Target, a bacterial iron-binding zinc finger CDGSH type domain-containing protein: MKKSQIVLTQYSPFLSVDTPLIAPDGNSMEIPRVCSLCRCGESKYKPMCDGSHSAAGFVGTRENSDKKAPEHYVGKDITIVFDRYLCMGNGACGELESVFGTHDEPKYDPDAASVDEIIATIKNCPSGALSYILAGEHVINYFDKPQVAVEQNGPLHVQGAVNLIDDQESDKLLPMADHYTLCRCGGSKKKPLCDGSHEDNGFEG
Starting binder, an 82-residue helical minibinder: NEELEEEIYQLFKIIARTAKDTRDPNVKPLSDEEFQEYMKKYEEAEKKGEAKKFLKEVYKELRHRLGKKLREVLKELIEELQ

Computed backbone of the complex, before any changes:
Amino acid sequence: MKKSQIVLTQYSPFLSVDTPLIAPDGNSMEIPRVCSLCRCGESKYKPMCDGSHSAAGFVGTRENSDKKAPEHYVGKDITIVFDRYLCMGNGACGELESVFGTHDEPKYDPDAASVDEIIATIKNCPSGALSYILAGEHVINYFDKPQVAVEQNGPLHVQGAVNLIDDQESDKLLPMADHYTLCRCGGSKKKPLCDGSHEDNGFEG
Amino acid sequence: NEELEEEIYQLFKIIARTAKDTRDPNVKPLSDEEFQEYMKKYEEAEKKGEAKKFLKEVYKELRHRLGKKLREVLKELIEELQ
Repeated sequence: MKKSQIVLTQYSPFLSVDTPLIAPDGNSMEIPRVCSLCRCGESKYKPMCDGSHSAAGFVGTRENSDKKAPEHYVGKDITIVFDRYLCMGNGACGELESVFGTHDEPKYDPDAASVDEIIATIKNCPSGALSYILAGEHVINYFDKPQVAVEQNGPLHVQGAVNLIDDQESDKLLPMADHYTLCRCGGSKKKPLCDGSHEDNGFEG
Repeated sequence: NEELEEEIYQLFKIIARTAKDTRDPNVKPLSDEEFQEYMKKYEEAEKKGEAKKFLKEVYKELRHRLGKKLREVLKELIEELQ
């Protein structure tokens, strides 16, 4: 079976290899085995690259930050695991305020709701920032098959444990991630990951 | 067939664009003029039914301008072409 992967280059679009691509309307796109996905926000043929990144002077260098280990919030029956590095600020977790608080006052109280409610809310996290430990097992894999799903006016949703490979590094960038979101608006402050900037910068595509 | 031709075209474009886009201080990027010349030669090769042969030549000529991991991925993909 061919290995789904996305190759990150510093100055060029994402290279998608052997990874199904799902259009914003939910339909599979017919694509060659390898294709270039826009990350600069300027393509006239989104989500595909058309070379516009060059004229725009796009710089896709990774955010150089002190990545912190995921935080663990240990409860009686379940542990919530939060990787802030992956978080895009979507707010889906805010539907369960007793556990996750609000956008302005987040909290992570694993005893404030049932295990089933917490798991359902965690599974709605589009960026892969939330996962959980239950009965000693860290559950992070929620998707059956590898794919990239394009969100209308939003990021690329990479699902099914697709490898993200930095062209300049020997190891996987996100070796434990089941899913993550990639910036295609060009505005993220933590490239290549989405940080929610597309909601504020008027990105359309 | 059209699927193979499209795959070859995409591989060619990825190689040429990446070689132009590189800002690695240890390599010289393609100039705009060099890039356009590669695009023109690709079109000529495609009309002659020689796009696959040309792709392999371009990879050999430009691989040092690609990152190590991308080079490995592209080499495998090119070797797997029908």

CDGSH domains are known for holding an iron–sulfur cluster. Every structure described here is a model, and every verdict on binding is a prediction computed from it, not a measurement.

The site on the target combines β-strand residues (V7, L15, V17, V34, C35, I165) with loops that carry Y11, S12, P13, P32, R33 and the C49–G51 stretch, and a short helical turn with H53 and S54. It therefore offers greasy patches, one prominent positive charge at R33, and acidic spots at D50, D166 and D167.

The starting binder meets this surface with its first and fourth helices. On helix 1, binder E6 and Q10 rest on target P32, E7 lies on R33, L11 covers V34, and I14 touches L15 and V34. Near the end of that helix, D21 hydrogen-bonds S12, H53 and S54, and R23 in the following loop reaches Y11. On helix 4, K69 contacts I165 and D167, L77 covers V17, R33 and V34, and E80 forms a salt bridge with R33.

## Variant 1: Q10E

This change replaces a neutral amide with a carboxylate in the middle of binder helix 1. The modelled interface improves. Q10 rests on target P32, whereas E10 lies against V34 and C35. Elsewhere, K68 and K69 of the binder gain hydrogen bonds to D167 and to the backbone of D166, while D21 gives up its bond to S12. One plausible reason is that a negative charge suits the neighbourhood of R33, although no direct E10–R33 contact appears. Q10E is carried forward, and the design that contains it becomes the running best.

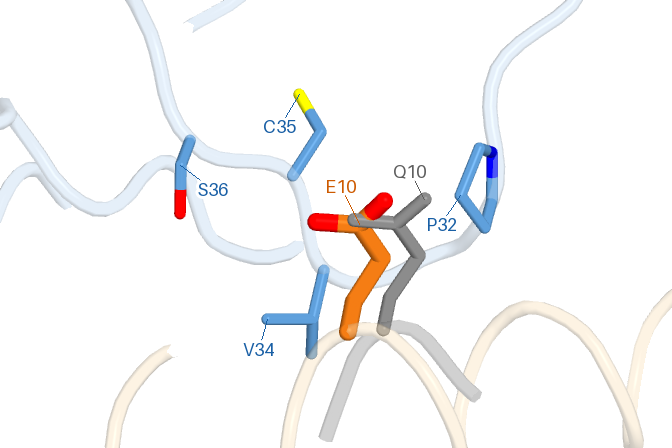
Close-up of Q10E, with the old side chain in gray, the new one in orange and target residues P32, V34, C35 and S36 in blue. Dashes in these pictures mark polar contacts in a single prediction; the discussion ignores those that don't recur across predictions.

## Variant 2: R23V

Here a long, positively charged side chain in the loop after helix 1 becomes a short, greasy one. The change is disfavored by the calculation, by a plain margin. In the running best, R23 lies over target Y11 and its backbone hydrogen-bonds the same residue. V23 still touches Y11, but the hydrogen bond is gone, and so is the salt bridge between binder E7 and target R33. New contacts from E10 to P32 and from I14 to V34 do not make up the difference. The likely reason is size: valine is much shorter than arginine and covers less of the tyrosine. R23 stays.

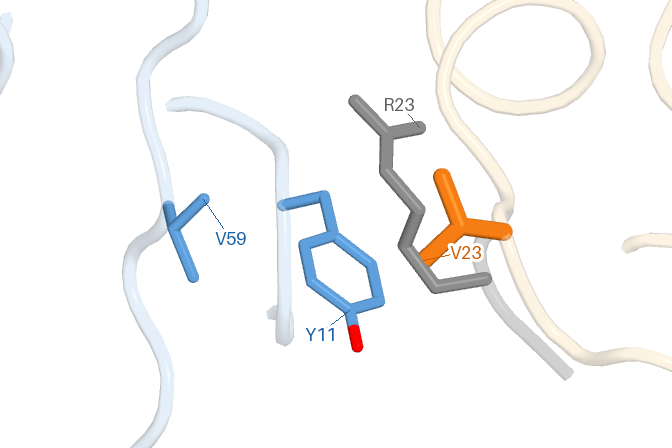
Close-up of R23V beside target residues Y11 and V59.

## Variant 3: L70E + L74Y

Both changes fall on helix 4 of the binder, one adding a charge and the other an aromatic ring. Together they are predicted to diminish binding. L70 touches target T9, and its backbone hydrogen-bonds D167; E70 keeps the T9 contact but places a negative charge close to the negative D167. L74 hardly meets L15, while Y74 lies firmly on it. The whole pose also shifts, and E6, E7 and E10 lose contacts with P32, R33 and V34. Repulsion between E70 and D167 probably contributes, but the pair is not separated, so the share of each change is unknown. Neither is kept.

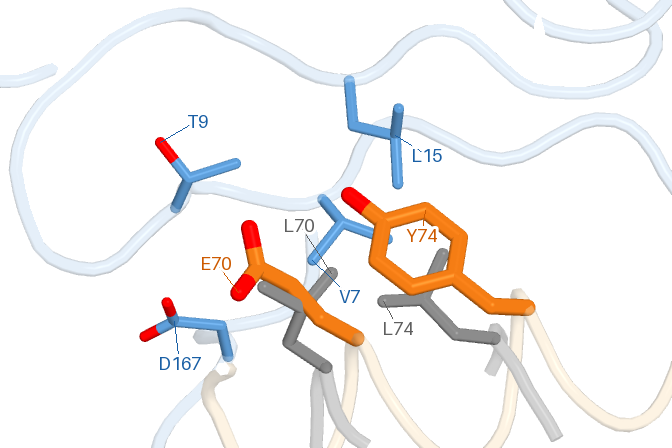
Close-up of L70E and L74Y with target residues V7, T9, L15 and D167.

## Variant 4: V73A + L74A

This pair trims two neighbouring greasy side chains on helix 4 down to alanine. Predicted affinity is lower. V73 sits on target V7, and A73 is left with only a faint touch on V7 and Q5. L74 has little to lose, since its contact with L15 is already marginal, and A74 has no steady partner. D21 regains its hydrogen bond to S12, yet K69 loses its bond to the backbone of D166 and L70 comes away from T9. Lost hydrophobic contact is the simplest reading, though the two changes are not tested apart. The running best remains the design with Q10E alone.

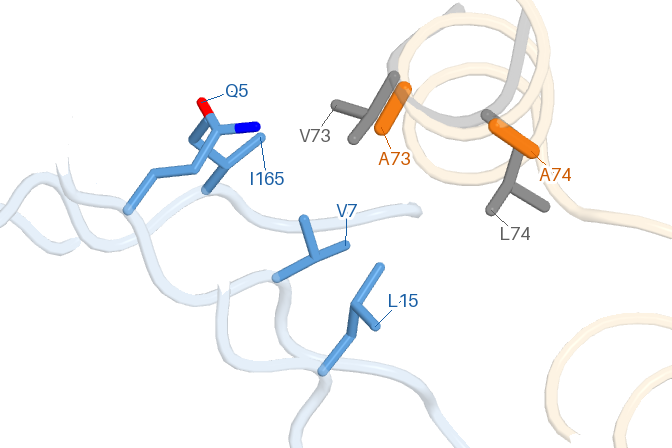
Close-up of V73A and L74A with target residues Q5, V7, L15 and I165.

## Variant 5: D24N + E80L

One change neutralizes an acid in the loop after helix 1; the other swaps an acid near the end of helix 4 for a leucine. The predicted effect is negative. The backbone of D24 hydrogen-bonds target Y11, and N24 has no steady contact. E80 holds a salt bridge with R33, and L80 only grazes that residue. Leucine cannot pair with a positive charge, which may explain part of the loss, but the contact near Y11 disappears at the same time and the two effects cannot be divided. Both original residues are retained.

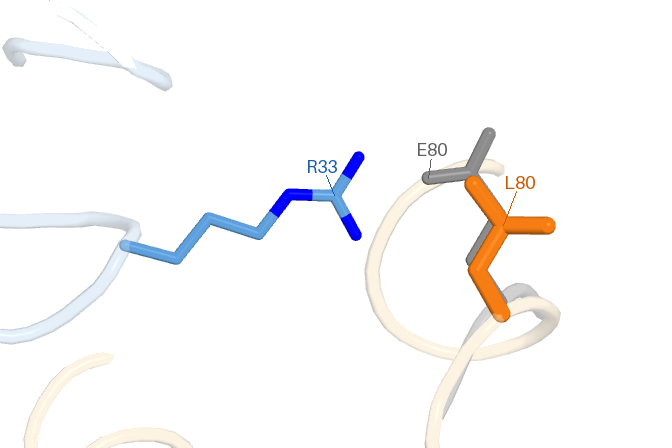
Close-up of E80L beside target residue R33.

## Variant 6: E10D + G67A

E10D keeps the charge on helix 1 but shortens the side chain, and G67A adds a methyl group in the loop before helix 4. The modelled interface deteriorates sharply. E10 lies on target V34 and C35, while D10 makes only slight contact with P32 and V34. A67 gains contact with D167, yet the neighbouring K69 and L70 lose their hydrogen bonds to the backbone of D166 and to D167. Aspartate's shorter reach fits the weaker contact at position 10, but the loop change may matter as much. Neither is carried forward.

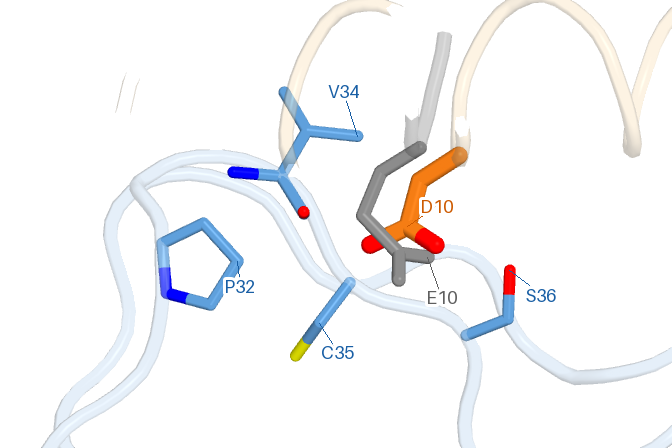
Close-up of E10D with target residues P32, V34, C35 and S36.

## Variant 7: E3D + I14V

Two conservative changes on helix 1 shorten an acid near its start and remove one carbon from a greasy residue further along. The calculation sees essentially no difference. E3 barely reaches target P32, and D3 does not reach it at all. I14 touches P13 and L15, while V14 keeps only L15. The K68 backbone bond to D167 is also missing. Valine is still greasy, which may be enough to hold the L15 contact. With no gain to show, the pair is set aside.

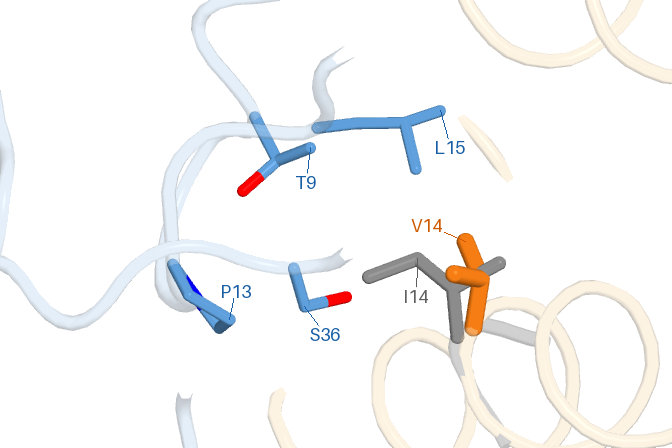
Close-up of I14V with target residues T9, P13, L15 and S36.

## Variant 8: I14E + G67I

This time position 14 receives a charge, and the loop glycine at 67 receives a large branched side chain. The combination is strongly disfavored by the calculation. E14 still lies on target L15 but loses P13. I67 gains contact with D167, while K68 and K69 lose their hydrogen bonds around D166 and D167. A charged group set against a leucine is a poor match, which may account for some of the damage; the bulk added at 67 could account for the rest. The running best keeps I14 and G67.

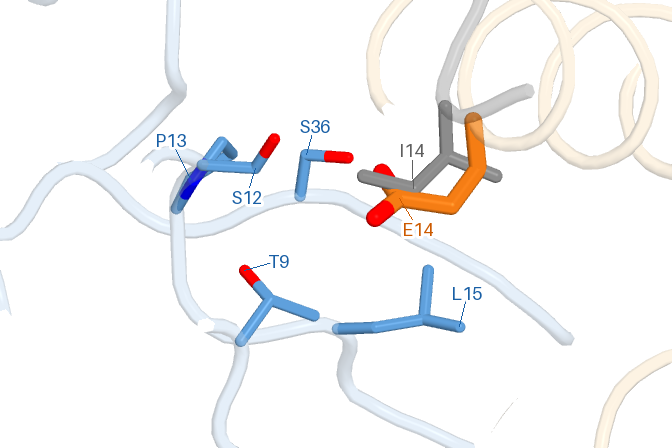
Close-up of I14E with target residues T9, S12, P13, L15 and S36.

## Variant 9: V73L

A single change lengthens a greasy side chain on helix 4 by one carbon. Predicted affinity is much lower. V73 rests on target V7, whereas L73 turns to V17. K69 gains a backbone hydrogen bond with D167, but K68 loses its own, E7 drops its salt bridge with R33 and E10 leaves V34. As the change stands alone, the loss belongs to it. Leucine is just as greasy as valine, so the extra size is the likelier problem. V73 stays.

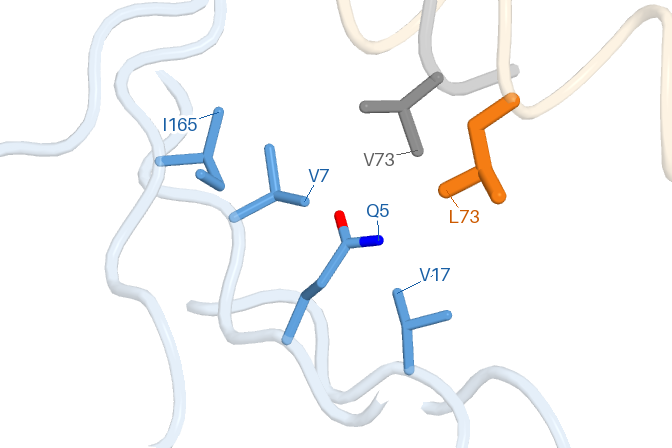
Close-up of V73L with target residues Q5, V7, V17 and I165.

## Variant 10: R17W + T18V

Two neighbours on the later part of helix 1 change together: a charged arginine becomes a large aromatic, and a polar threonine becomes a greasy valine. The pair is predicted to boost binding. R17 only skims target C49, D50 and G51, while W17 lies firmly on all three and also on P13 and H53. V18 adds a faint touch on S12, where T18 has no steady contact. D21 recovers its hydrogen bond to S12, although the E7–R33 salt bridge is lost. The broad, flat tryptophan probably covers this mixed surface better than arginine does, but this variant does not separate W17 from V18. Both join Q10E in the new running best.

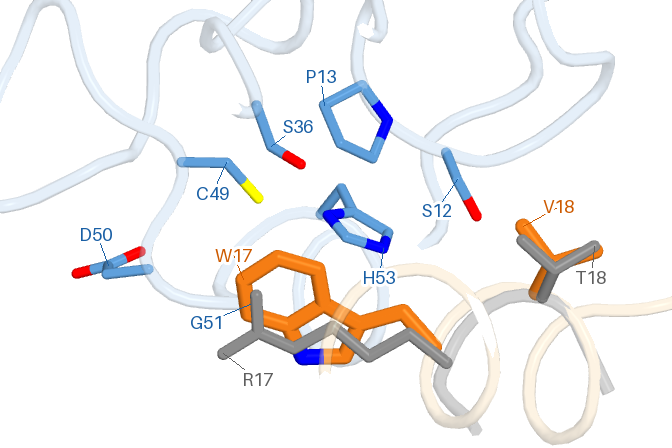
Close-up of R17W and T18V with target residues S12, P13, S36, C49, D50, G51 and H53.

## Variant 11: E10L + W17K

Both changes strike helix 1, replacing an acid with a leucine and the tryptophan with a lysine. The modelled interface deteriorates by a wide margin. L10 sits on target P32 instead of V34 and C35. K17 keeps only a weak touch on S54, losing P13, C49, D50, G51 and H53, and I14 loses P13. Lysine lacks the aromatic surface of tryptophan, which fits the lost contacts, but the result covers both positions at once. E10 and W17 are kept.

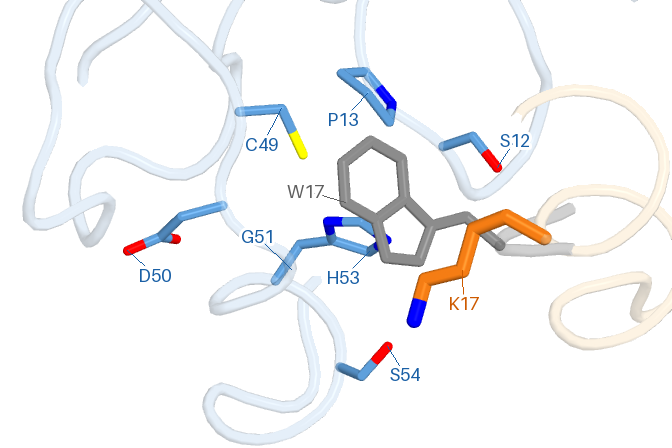
Close-up of W17K with target residues S12, P13, C49, D50, G51, H53 and S54.

## Variant 12: V18I

Only one carbon is added here, on helix 1 beside W17. Even so, the predicted effect is negative. V18 brushes target S12, while I18 lies against T9, so the residue itself gains contact. The cost appears nearby: E10 no longer touches C35, and I14 no longer touches P13. The added bulk may disturb how the helix sits, though the contacts do not prove it. V18 remains.

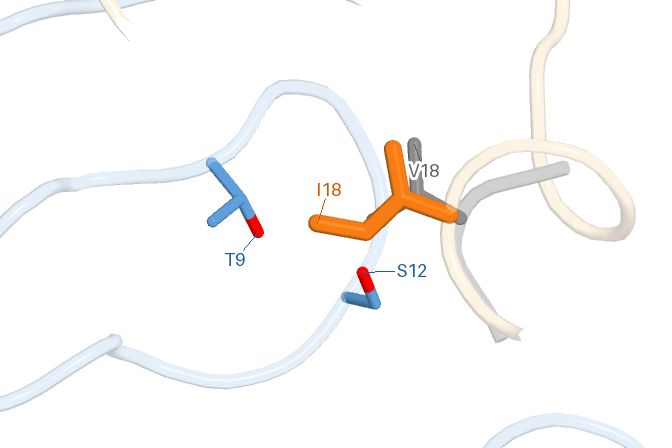
Close-up of V18I with target residues T9 and S12.

## Variant 13: W17S

This single change cuts the tryptophan down to a small polar serine. Predicted affinity falls heavily. W17 covers target P13, C49, D50, G51 and H53; S17 manages only a slight touch on S12. E10 also loses C35, and I14 loses P13. The loss of a large aromatic surface is the natural explanation, and with V18 left in place, the penalty can be assigned to position 17. W17 is retained.

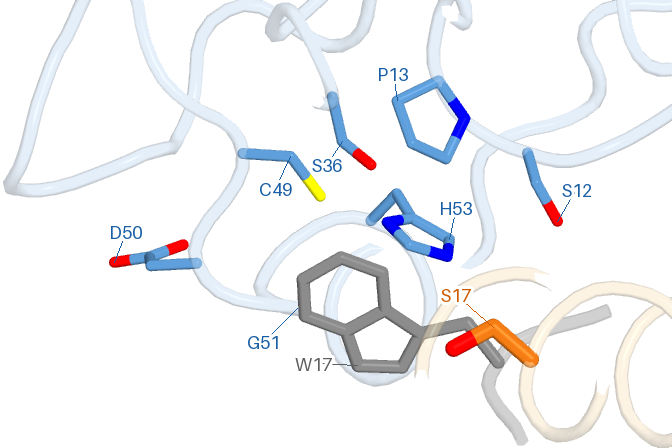
Close-up of W17S with target residues S12, P13, S36, C49, D50, G51 and H53.

## Variant 14: I14H + T22D

A greasy residue on helix 1 becomes a polar ring, and a loop threonine becomes an acid. The modelled interface holds level. H14 keeps the contacts with target P13 and L15 and adds a hydrogen bond to S36. D22 gains hydrogen bonds to S12 and to the backbone of the target's Q10 and Y11, where T22 has no steady contact, but D21 loses its bond to S12. The contacts do not explain why so many new bonds bring no predicted gain. Neither change is adopted.

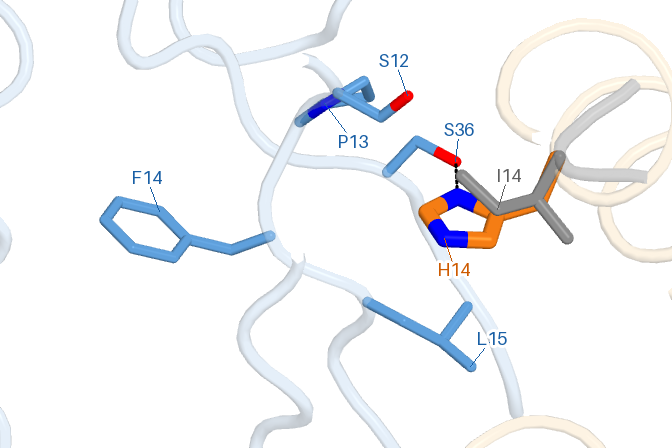
Close-up of I14H with target residues S12, P13, F14, L15 and S36.

## Variant 15: E57K

The last change reverses a charge on helix 3, away from the interface. Predicted affinity is unchanged, to within the resolution of the calculation. Neither E57 nor K57 has a steady contact with the target, so a flat result is unsurprising. E57 stays.

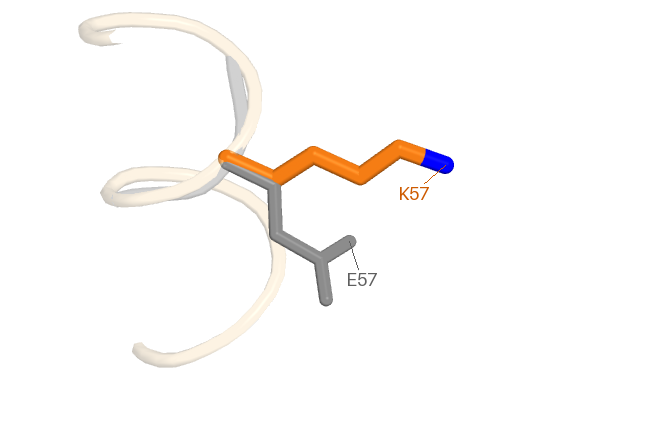
Close-up of E57K, with no target residue near enough to be drawn.

## Final design

The overall best is the design from variant 10, which carries Q10E, R17W and T18V. It is predicted to bind far more strongly than the starting binder, and its modelled interface is a confident one.

Final binder: NEELEEEIYELFKIIAWVAKDTRDPNVKPLSDEEFQEYMKKYEEAEKKGEAKKFLKEVYKELRHRLGKKLREVLKELIEELQ

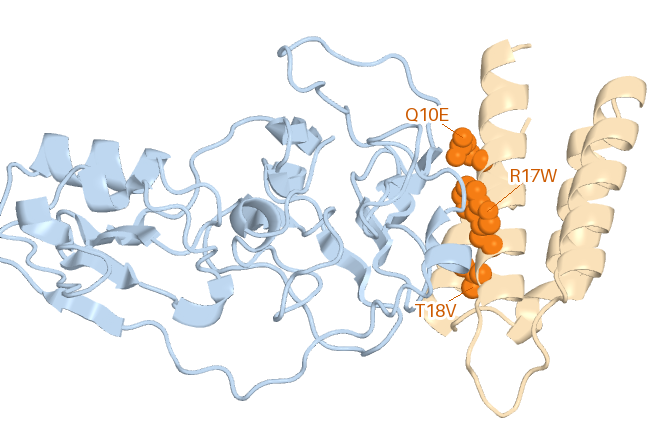
The whole modelled complex, with the target in pale blue, the binder in pale orange and the side chains that differ from the start as orange spheres.

## What this target wants from a binder

The predictions favor a two-helix grip. On helix 1, position 17 calls for a large aromatic: tryptophan covers target P13, C49, D50, G51 and H53, and serine in its place costs a great deal. Position 18 favors valine over the bulkier isoleucine. Position 10 favors glutamate over glutamine; aspartate and leucine also appear in losing designs, but only alongside other changes. Position 14, over P13 and L15, seems tolerant, since valine and histidine each leave the prediction level in paired changes, while glutamate appears in a heavy loss shared with G67I.

On helix 4, position 73 needs a greasy side chain of modest size against V7. Leucine is clearly disfavored, and alanine falls short in a pair. L77 supplies further greasy cover over V17 and V34, though it is never varied. Around R33, acids such as E7 and E80 are sensible partners, with the caution that the E7 salt bridge is absent from the best design. In the loop after helix 1, arginine at 23 is preferred to valine beside Y11.

The things to avoid are added bulk at 18 or 73, loss of the aromatic at 17 and, more tentatively, negative charge near D167 or changes to the glycine at 67. New contacts alone are a poor guide, because several variants gain them and still fare worse.